# A nanobody against the Ig-like domain of a cytochrome c biogenesis protein

A phenylalanine on one of the target's β-strands marks this binding site, with an isoleucine nearby and loops rich in proline and methionine around it. The target is a cytochrome c-type biogenesis protein H Ig-like domain-containing protein from Nitrosomonadaceae, and the binder is a 125-residue nanobody.

Target sequence, possibly one domain of the protein: MNPFTAAANPTSGTLSGTVTLSASIAGKASPEDTLFIFARSTEGPPMPRAITVKKVKDLPVSFLLTDGMGARPDLKISNVPQLIITARISKSGKAMPESGDLQGLSQKVKPGDKDISIVIDQQIP

Starting nanobody: QVQLQESGGGTVQPGGSLKLSCSAAPEIPGYTLFMGWFRQAPGQEREFVAGINFLFGTPYYADSVKGRFTISRDNAMNAVYLQMNSVKAEDTAVYYCAALVLKLVGGKPRFEYYWGQGTQVTVSS

Backbone model:
């Protein structure tokens, strides 16, 4: 197998990695709580360029965010230079953040980045 | 099936106030990411007025209404309100409530826009 022919389908419109839950706050989450994983550009409006939904019981969980998982065709991973990914555990099951929700942020990442590690380690005051 | 229901429209004098309401019946399935207001005057394209980004809890306003209109939401329901103060003749339009909703279909994100039927606001002496 030639590994360079496998790259004929480039991954520039993707972000992938793993979300884990910090032991220090794990007791504040329940297995059926909703987990949002979403990416926004570091510049401009904070509309999600990709979003997916998991459950706390899936943690630690692998994620794959791709172009086409955003609300509008122009909101792509591949067409901005930098993004931040948020992993948020929602106690209400709604997208709106509330006091007591848990979250973690990635570092600044670029389209195509792999092995992104996000640790949920903050409680929203 | 899902209906966004606007209310509160009517006739108001220049400099006056109105409060518009929007709610869903039945409850919107999925995860609401945005709710807001658009308006359309005769012979013009529909334009954005104000909205709330649910992922960040932040309000957004068109420049033409900033400082005069305030958007708010009901914490218990997917409902939004538009307080219109210091209204002008150019605010005369049909006001539409809109919602952007994320659904999971086979585990993949699908985005749906819901629109109300509109409520008329007329600013006249």
């Amino acid at each position: 197998m030639n590994p360079f022919t496998a790259a004929a389908n480039p991954t520039s419109g993707t972000l992938s990695g793993t979300v884990t839950l910090s032991a220090s706050i794990a007791g504040k989450a329940s297995p059926e709580d909703t987990l949002f994983i979403f990416a926004r550009s570091t510049e401009g409006p904070p509309m999600p360029r990709a979003i997916t939904v998991k459950k706390v019981k899936d943690l630690p969980v692998s994620f794959l965010l791709t172009d086409g998982m955003g609300a509008r065709p122009d909101l792509k991973i591949s067409n901005v230079p930098q993004l931040i990914i948020t992993a948020r555990i929602s106690k209400s099951g709604k997208a709106m953040p509330e006091s007591g929700d848990l979250q973690g942020l990635s570092q600044k990442v670029k389209p195509g980045d792999k092995d992104i590690s996000i640790v949920i380690d903050q409680q929203i005051p | 099936q899902v209906q966004l229901q606007e209310s509160g429209g009517g006739t108001v004098q220049p400099g006056g106030s109105l409060k518009l309401s929007c709610s869903a019946a039945p409850e919107i399935p999925g995860y609401t990411l945005f709710m807001g207001w658009f308006r359309q005057a005769p012979g013009q394209e529909r334009e954005f007025v104000a909205g709330i980004n649910f992922l960040f809890g932040t309000p957004y306003y068109a420049d033409s209404v900033k400082g005069r209109f305030t958007i708010s939401r009901d914490n218990a329901m997917n409902a939004v309100y538009l307080q219109m103060n210091s209204v002008k003749a150019e605010d005369t339009a049909v006001y539409y409530c809109a919602a952007l909703v994320l659904k999971l279909v086979g585990g993949k994100p699908r985005f749906e826009y819901y629109w109300g039927q509109g409520t008329q606001v007329t600013v006249s002496s």

All structures and all changes in binding are computed, and none has been checked by experiment. Numbering runs sequentially along each chain and follows no antibody scheme.

At the start, the binder's CDR2 sets Leu55 and Phe56 against target Phe38, with binder Phe54 on target Met96. Tyr31 of CDR1 lies across the target's strands. CDR3 covers target Ile51, Val53 and the loop from Met69 to Ala71. Each variant is built on the best design so far and compared with it.

## The face of the target's strands

Tyr31→Asp/Leu55→Phe greatly reduces predicted binding. Binder Tyr31 rests on target Thr34, Phe36 and Val53, whereas the aspartate only grazes target Ala95. Binder Leu55 sits among target Phe38, Pro48, Ile51 and Ala95, and its backbone hydrogen-bonds to target Arg88. The phenylalanine touches target Phe38, Arg88 and Ala95 without that bond. The nanobody also shifts, rearranging CDR3 contacts, and either substitution could be responsible.

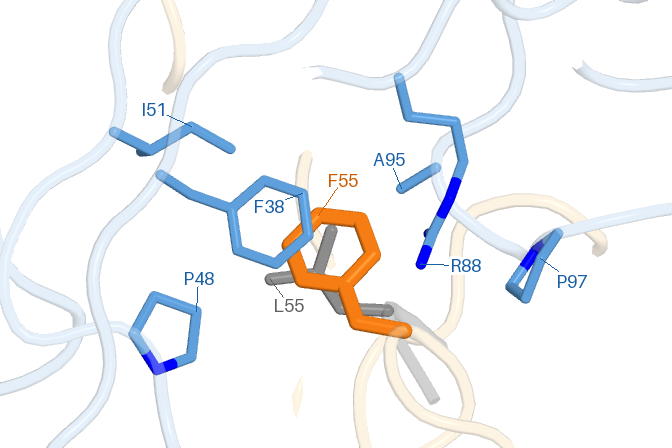
Leu55→Phe beside target Phe38, Pro48, Ile51 and Arg88, with the old side chain in gray, the new one in orange and target residues in blue. Each close-up shows one of several predicted models, with close polar atoms joined by dashes; some don't hold up in repeat predictions, and the text doesn't count them.

With Leu104→Phe, predicted binding is reduced. This CDR3 leucine touches target Val53, and the ring keeps that contact while adding target Thr52. The contacts do not explain the loss, though a rigid ring may fit this strand less comfortably.

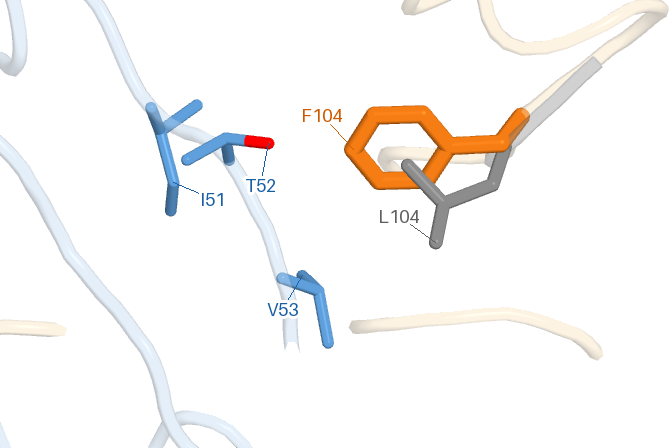
Leu104→Phe beside target Ile51, Thr52 and Val53.

The CDR2 pair Phe54→Leu/Leu55→Thr leaves predicted binding sharply reduced. The original residues cover target Met96 and the hydrophobic pocket beside target Phe38, but the variant cannot be placed reliably on the target. A short, polar threonine plausibly suits that pocket poorly, although its effect is not separated from its neighbour's.

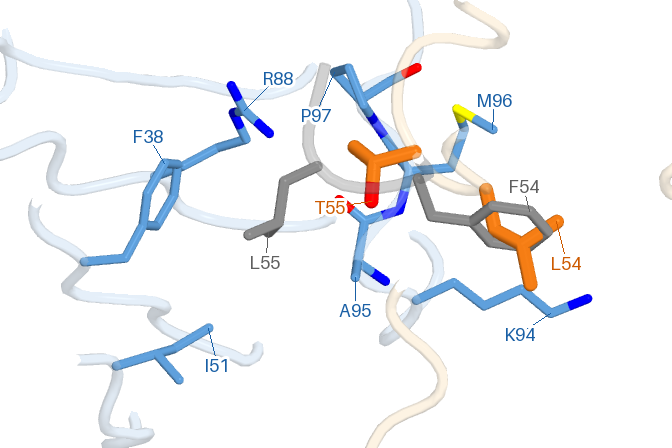
Phe54→Leu/Leu55→Thr laid onto the earlier design's pose, with target Phe38, Ile51, Ala95 and Met96.

Predicted binding is about unchanged by Phe56→Leu/Pro109→Ile. At binder position 56, leucine keeps target Arg40 and Pro46 but gives up target Phe38. In CDR3, the proline's contact with target Met69 gives way to an isoleucine that just brushes target Ile51 and Thr52. Binder Tyr31 and Leu102 pick up target Gly93 and Val53, respectively, which may offset the losses. Neither substitution is kept.

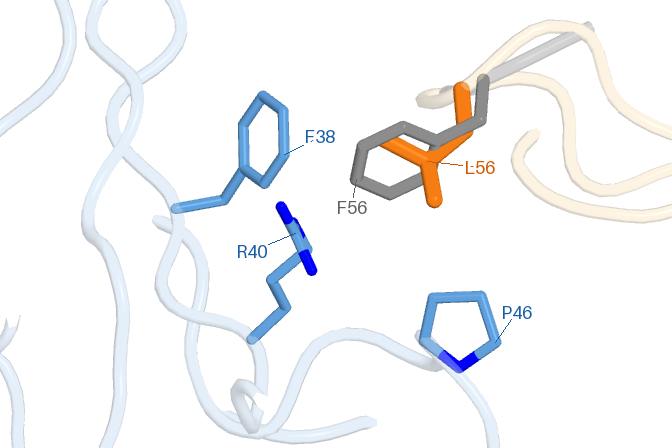
Phe56→Leu with target Phe38, Arg40 and Pro46.

## The pocket beside target Phe38 and the flanking loops

Leu55→Ala causes a large reduction in predicted binding. No dependable binding geometry emerges, so the new contacts are unknown. A lone methyl group probably cannot span target Phe38, Pro48, Ile51 and Ala95 as leucine does. Because nothing else is substituted, the loss traces to this side chain.

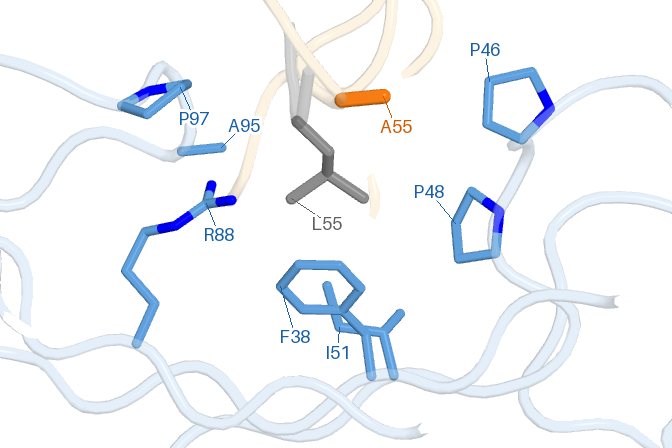
Leu55→Ala superimposed on the earlier design's pose, among target Phe38, Pro48, Ile51 and Ala95.

For Leu55→Phe alone, predicted binding is greatly reduced. The ring retains all of leucine's partners and the backbone hydrogen bond to target Arg88. It even reaches target Phe36, while binder Leu33 gains target Ile51. These contacts do not account for the result. Read alongside alanine, it suggests that the pocket selects for leucine's size and branched shape, and that hydrophobicity alone is insufficient.

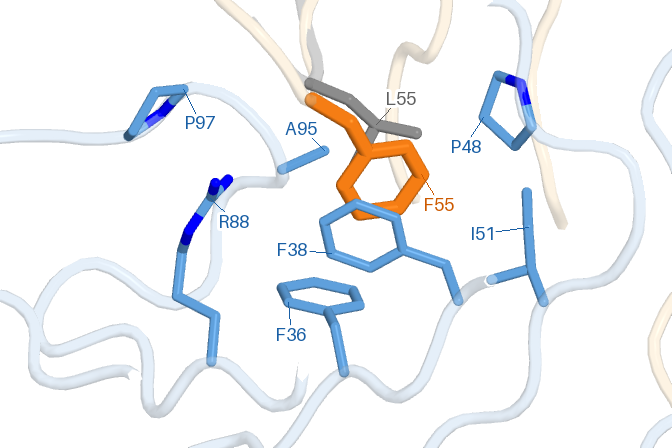
Leu55→Phe among target Phe36, Phe38, Pro48, Ile51 and Arg88.

Combining Phe54→Leu/Phe111→Tyr reduces predicted binding. Binder position 54 stays on target Met96, and binder Phe56 adds target Met47. In CDR3, Phe111 lies against target Ile51, Met69, Gly70 and Ala71. Tyrosine keeps the loop contacts and hydrogen-bonds to the backbone of target Met69, but loses target Ile51. The new bond may not repay the cost of taking a hydroxyl out of water, though the leucine could also contribute.

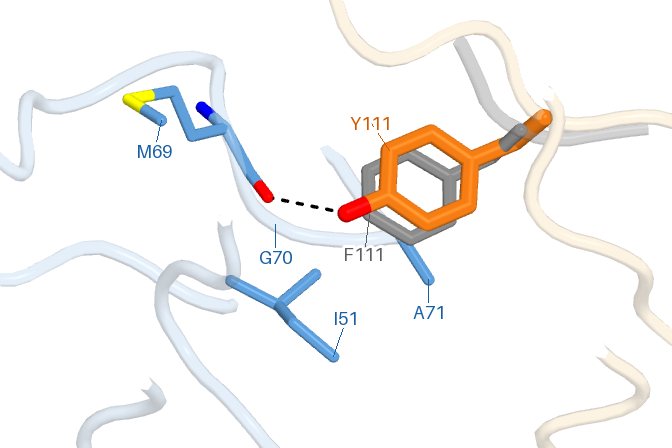
Phe111→Tyr with target Ile51, Met69, Gly70 and Ala71.

In the variant Leu55→Glu/Gly57→Tyr, predicted binding is severely reduced. The complex is too uncertain for contacts to be read. Glutamate would bring a charge into the largely nonpolar pocket that leucine fills. Tyrosine would add considerable bulk where the binder's glycine only skims target Met96 and Pro97. Either could unseat CDR2.

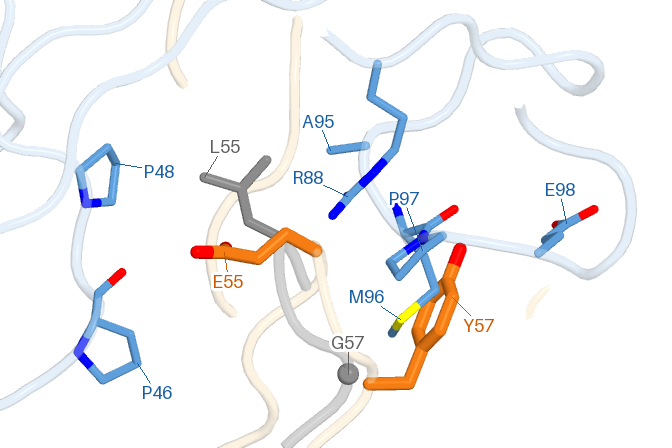
Leu55→Glu/Gly57→Tyr overlaid on the earlier design's pose, with target Pro48, Arg88, Ala95, Met96 and Pro97.

## Around the aromatic residues of CDR2

Phe54→Tyr leaves predicted binding essentially unchanged. Both rings lean on target Met96, a common pairing of an aromatic side chain with methionine. The hydroxyl finds no partner on the target and appears simply to be tolerated. The substitution is not carried forward.

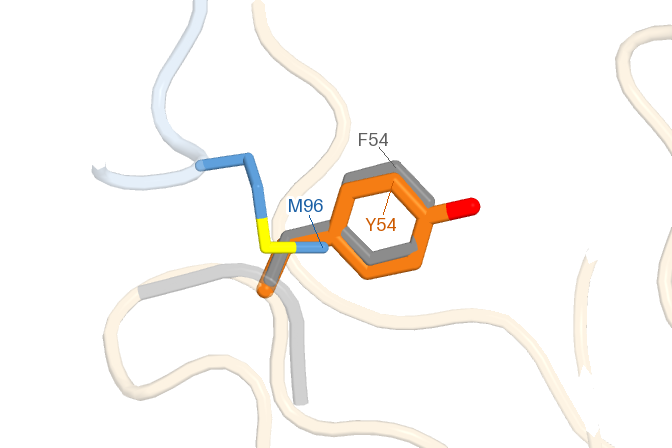
Phe54→Tyr next to target Met96.

With Phe54→Tyr/Leu102→Gln, predicted binding is greatly reduced, and the nanobody has no well-defined placement. Since the tyrosine is neutral alone, the glutamine in CDR3 is the likelier cause. Binder Leu102 lies against target Ile51, and a polar amide would be a poor replacement in that aliphatic contact.

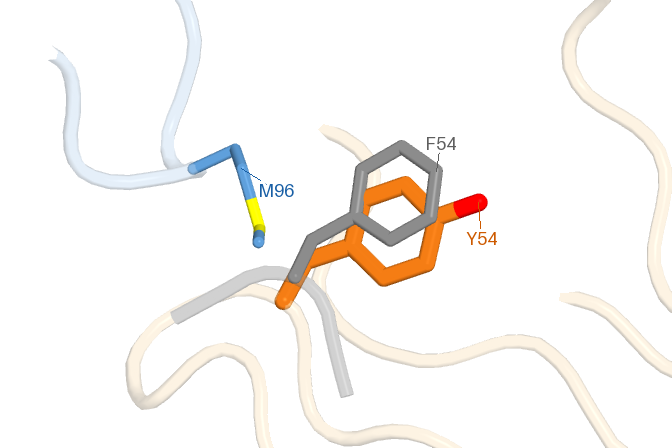
The Phe54→Tyr substitution of this pair, with target Met96.

Predicted binding is reduced by Phe56→His. The binder's phenylalanine spans target Phe38, Arg40 and Pro46, while histidine keeps only Pro46 and hydrogen-bonds to its backbone. Leucine here also lost target Phe38, yet was tolerated in a paired variant. Histidine's polarity, or its lost contact with target Arg40, may therefore matter more. The starting nanobody remains the best design so far.

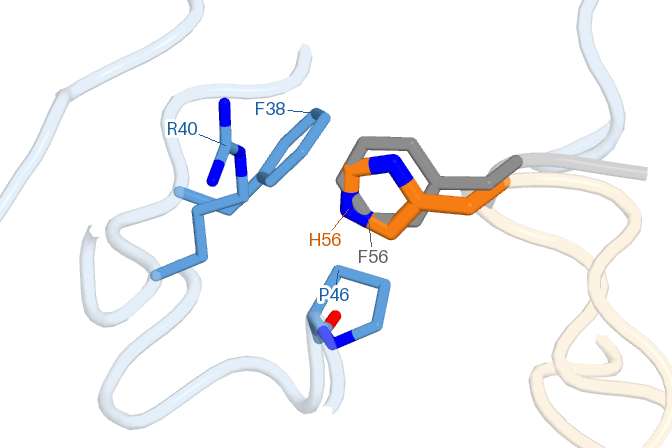
Phe56→His beside target Phe38, Arg40 and Pro46.

## The target's Ile51 strand and surrounding loops

Gly57→Ala/Pro109→Gln improves predicted binding. In CDR2, the added methyl group settles against target Met96 and Pro97, which glycine hardly reaches. In CDR3, glutamine trades proline's contact with target Met69 for hydrogen bonds to the backbone of target Ile51 and Val53. It also touches and hydrogen-bonds to target Thr52. An amide can both donate and accept hydrogen bonds, which suits the free backbone groups of a strand.

Elsewhere, binder Phe56 gains target Met47 and Pro48, binder Thr58 gains target Pro46, and binder Leu104 leaves target Val53. Neither substitution can be credited separately. Both are kept, and this becomes the best design so far.

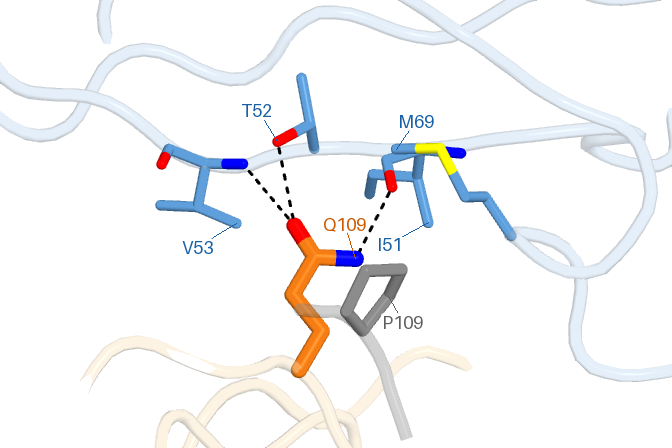
Pro109→Gln with target Ile51, Thr52, Val53 and Met69.

When Asn53→Glu is added, predicted binding is improved. The CDR2 asparagine touches target Met47, and the longer glutamate extends to target Pro48 as well. Binder Phe54 now reaches target Ala95, binder Leu55 reaches target Phe36, and binder Tyr60 hydrogen-bonds to the backbone of target Pro46. Binder Leu102 loosens from target Ile51. No salt bridge appears, so the gain may come from better seating of CDR2 more than from charge. This variant takes over as the best design so far.

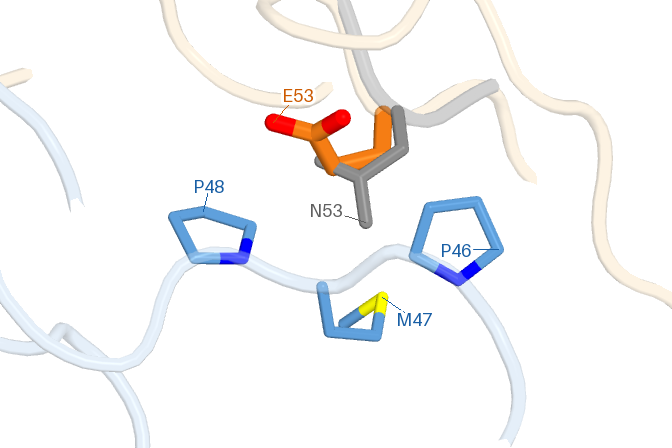
Asn53→Glu alongside target Pro46, Met47 and Pro48.

After Phe54→Leu/Lys108→Leu, predicted binding is roughly unchanged. Binder Leu54 holds target Met96 but loses target Ala95, and neither residue at CDR3 position 108 makes a lasting target contact. Binder Asn75 gains target Met96 and a backbone hydrogen bond to target Lys94, while binder Ala57 moves from target Pro97 to Met96. Binder Gln109 loses its packing against target Thr52 and its bond to target Val53.

These changes may balance, and the pair is not kept. The apparent tolerance of leucine at binder position 54 hints that Phe111→Tyr drove the earlier paired loss, although the backgrounds differ.

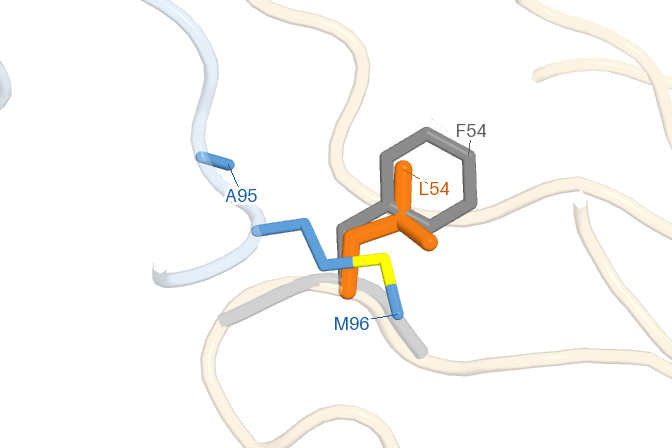
Phe54→Leu beside target Ala95 and Met96.

The CDR3 pair Leu102→Phe/Phe111→Gly greatly reduces predicted binding. Binder Phe102 presses on target Ile51 and Val53, which the leucine by now touches only lightly. Glycine, however, gives up the cover that binder Phe111 provides over target Met69, Gly70 and Ala71. Binder Gln109 also loses its hydrogen bonds to the target backbone. Removing the ring and making the loop more flexible is a plausible cause, but the bulkier Phe102 could itself disturb the glutamine.

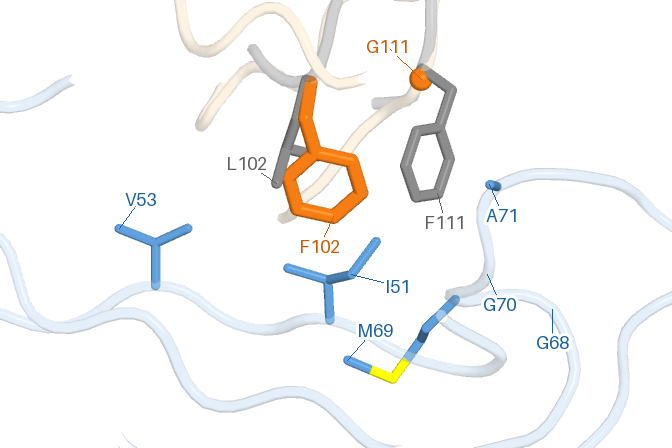
Leu102→Phe/Phe111→Gly with target Ile51, Val53 and the loop from Gly68 to Ala71.

## The whole interface

The best design overall carries Asn53→Glu/Gly57→Ala/Pro109→Gln. Its predicted binding is greatly improved over the start, and its interface is modelled with confidence.

Final nanobody: QVQLQESGGGTVQPGGSLKLSCSAAPEIPGYTLFMGWFRQAPGQEREFVAGIEFLFATPYYADSVKGRFTISRDNAMNAVYLQMNSVKAEDTAVYYCAALVLKLVGGKQRFEYYWGQGTQVTVSS

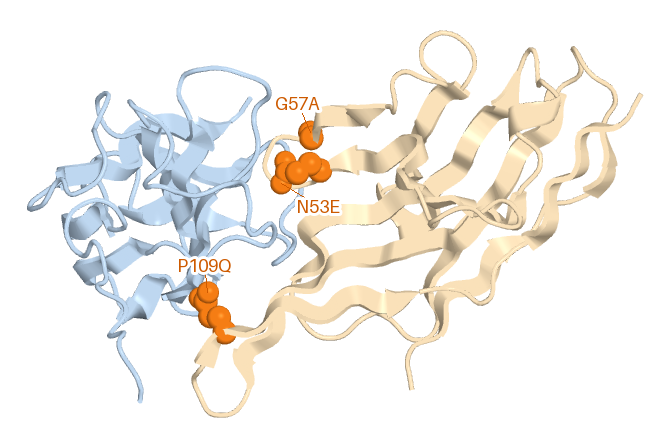
The final complex, with the target in pale blue, the binder in pale orange and the side chains that differ from the start as orange spheres.

## What this target wants from a binder

The predictions favor a closely fitted CDR2 built around Leu55, which fills the pocket formed by target Phe36, Phe38, Pro48, Ile51 and Ala95. Beside it, they favor a nonpolar side chain at binder position 56 and glutamate at binder position 53, against target Met47 and Pro48. Binder position 54, on target Met96, is more permissive and accepts tyrosine and probably leucine. A small alanine at binder position 57 and a strand-bonding glutamine at 109 are favored as a pair.

On the flanks, the favored design keeps binder Tyr31 on the target's strands, binder Phe111 on the target's Met69 loop, and a hydrophobic Leu102 in CDR3. The evidence for these three comes only from paired substitutions.

The predictions argue against shrinking or enlarging binder Leu55, and probably against making it polar or charged. They also disfavor histidine at binder position 56 and phenylalanine at 104. Several variants gain a contact or a hydrogen bond and still have reduced predicted binding, so an added interaction is no guarantee of a better fit.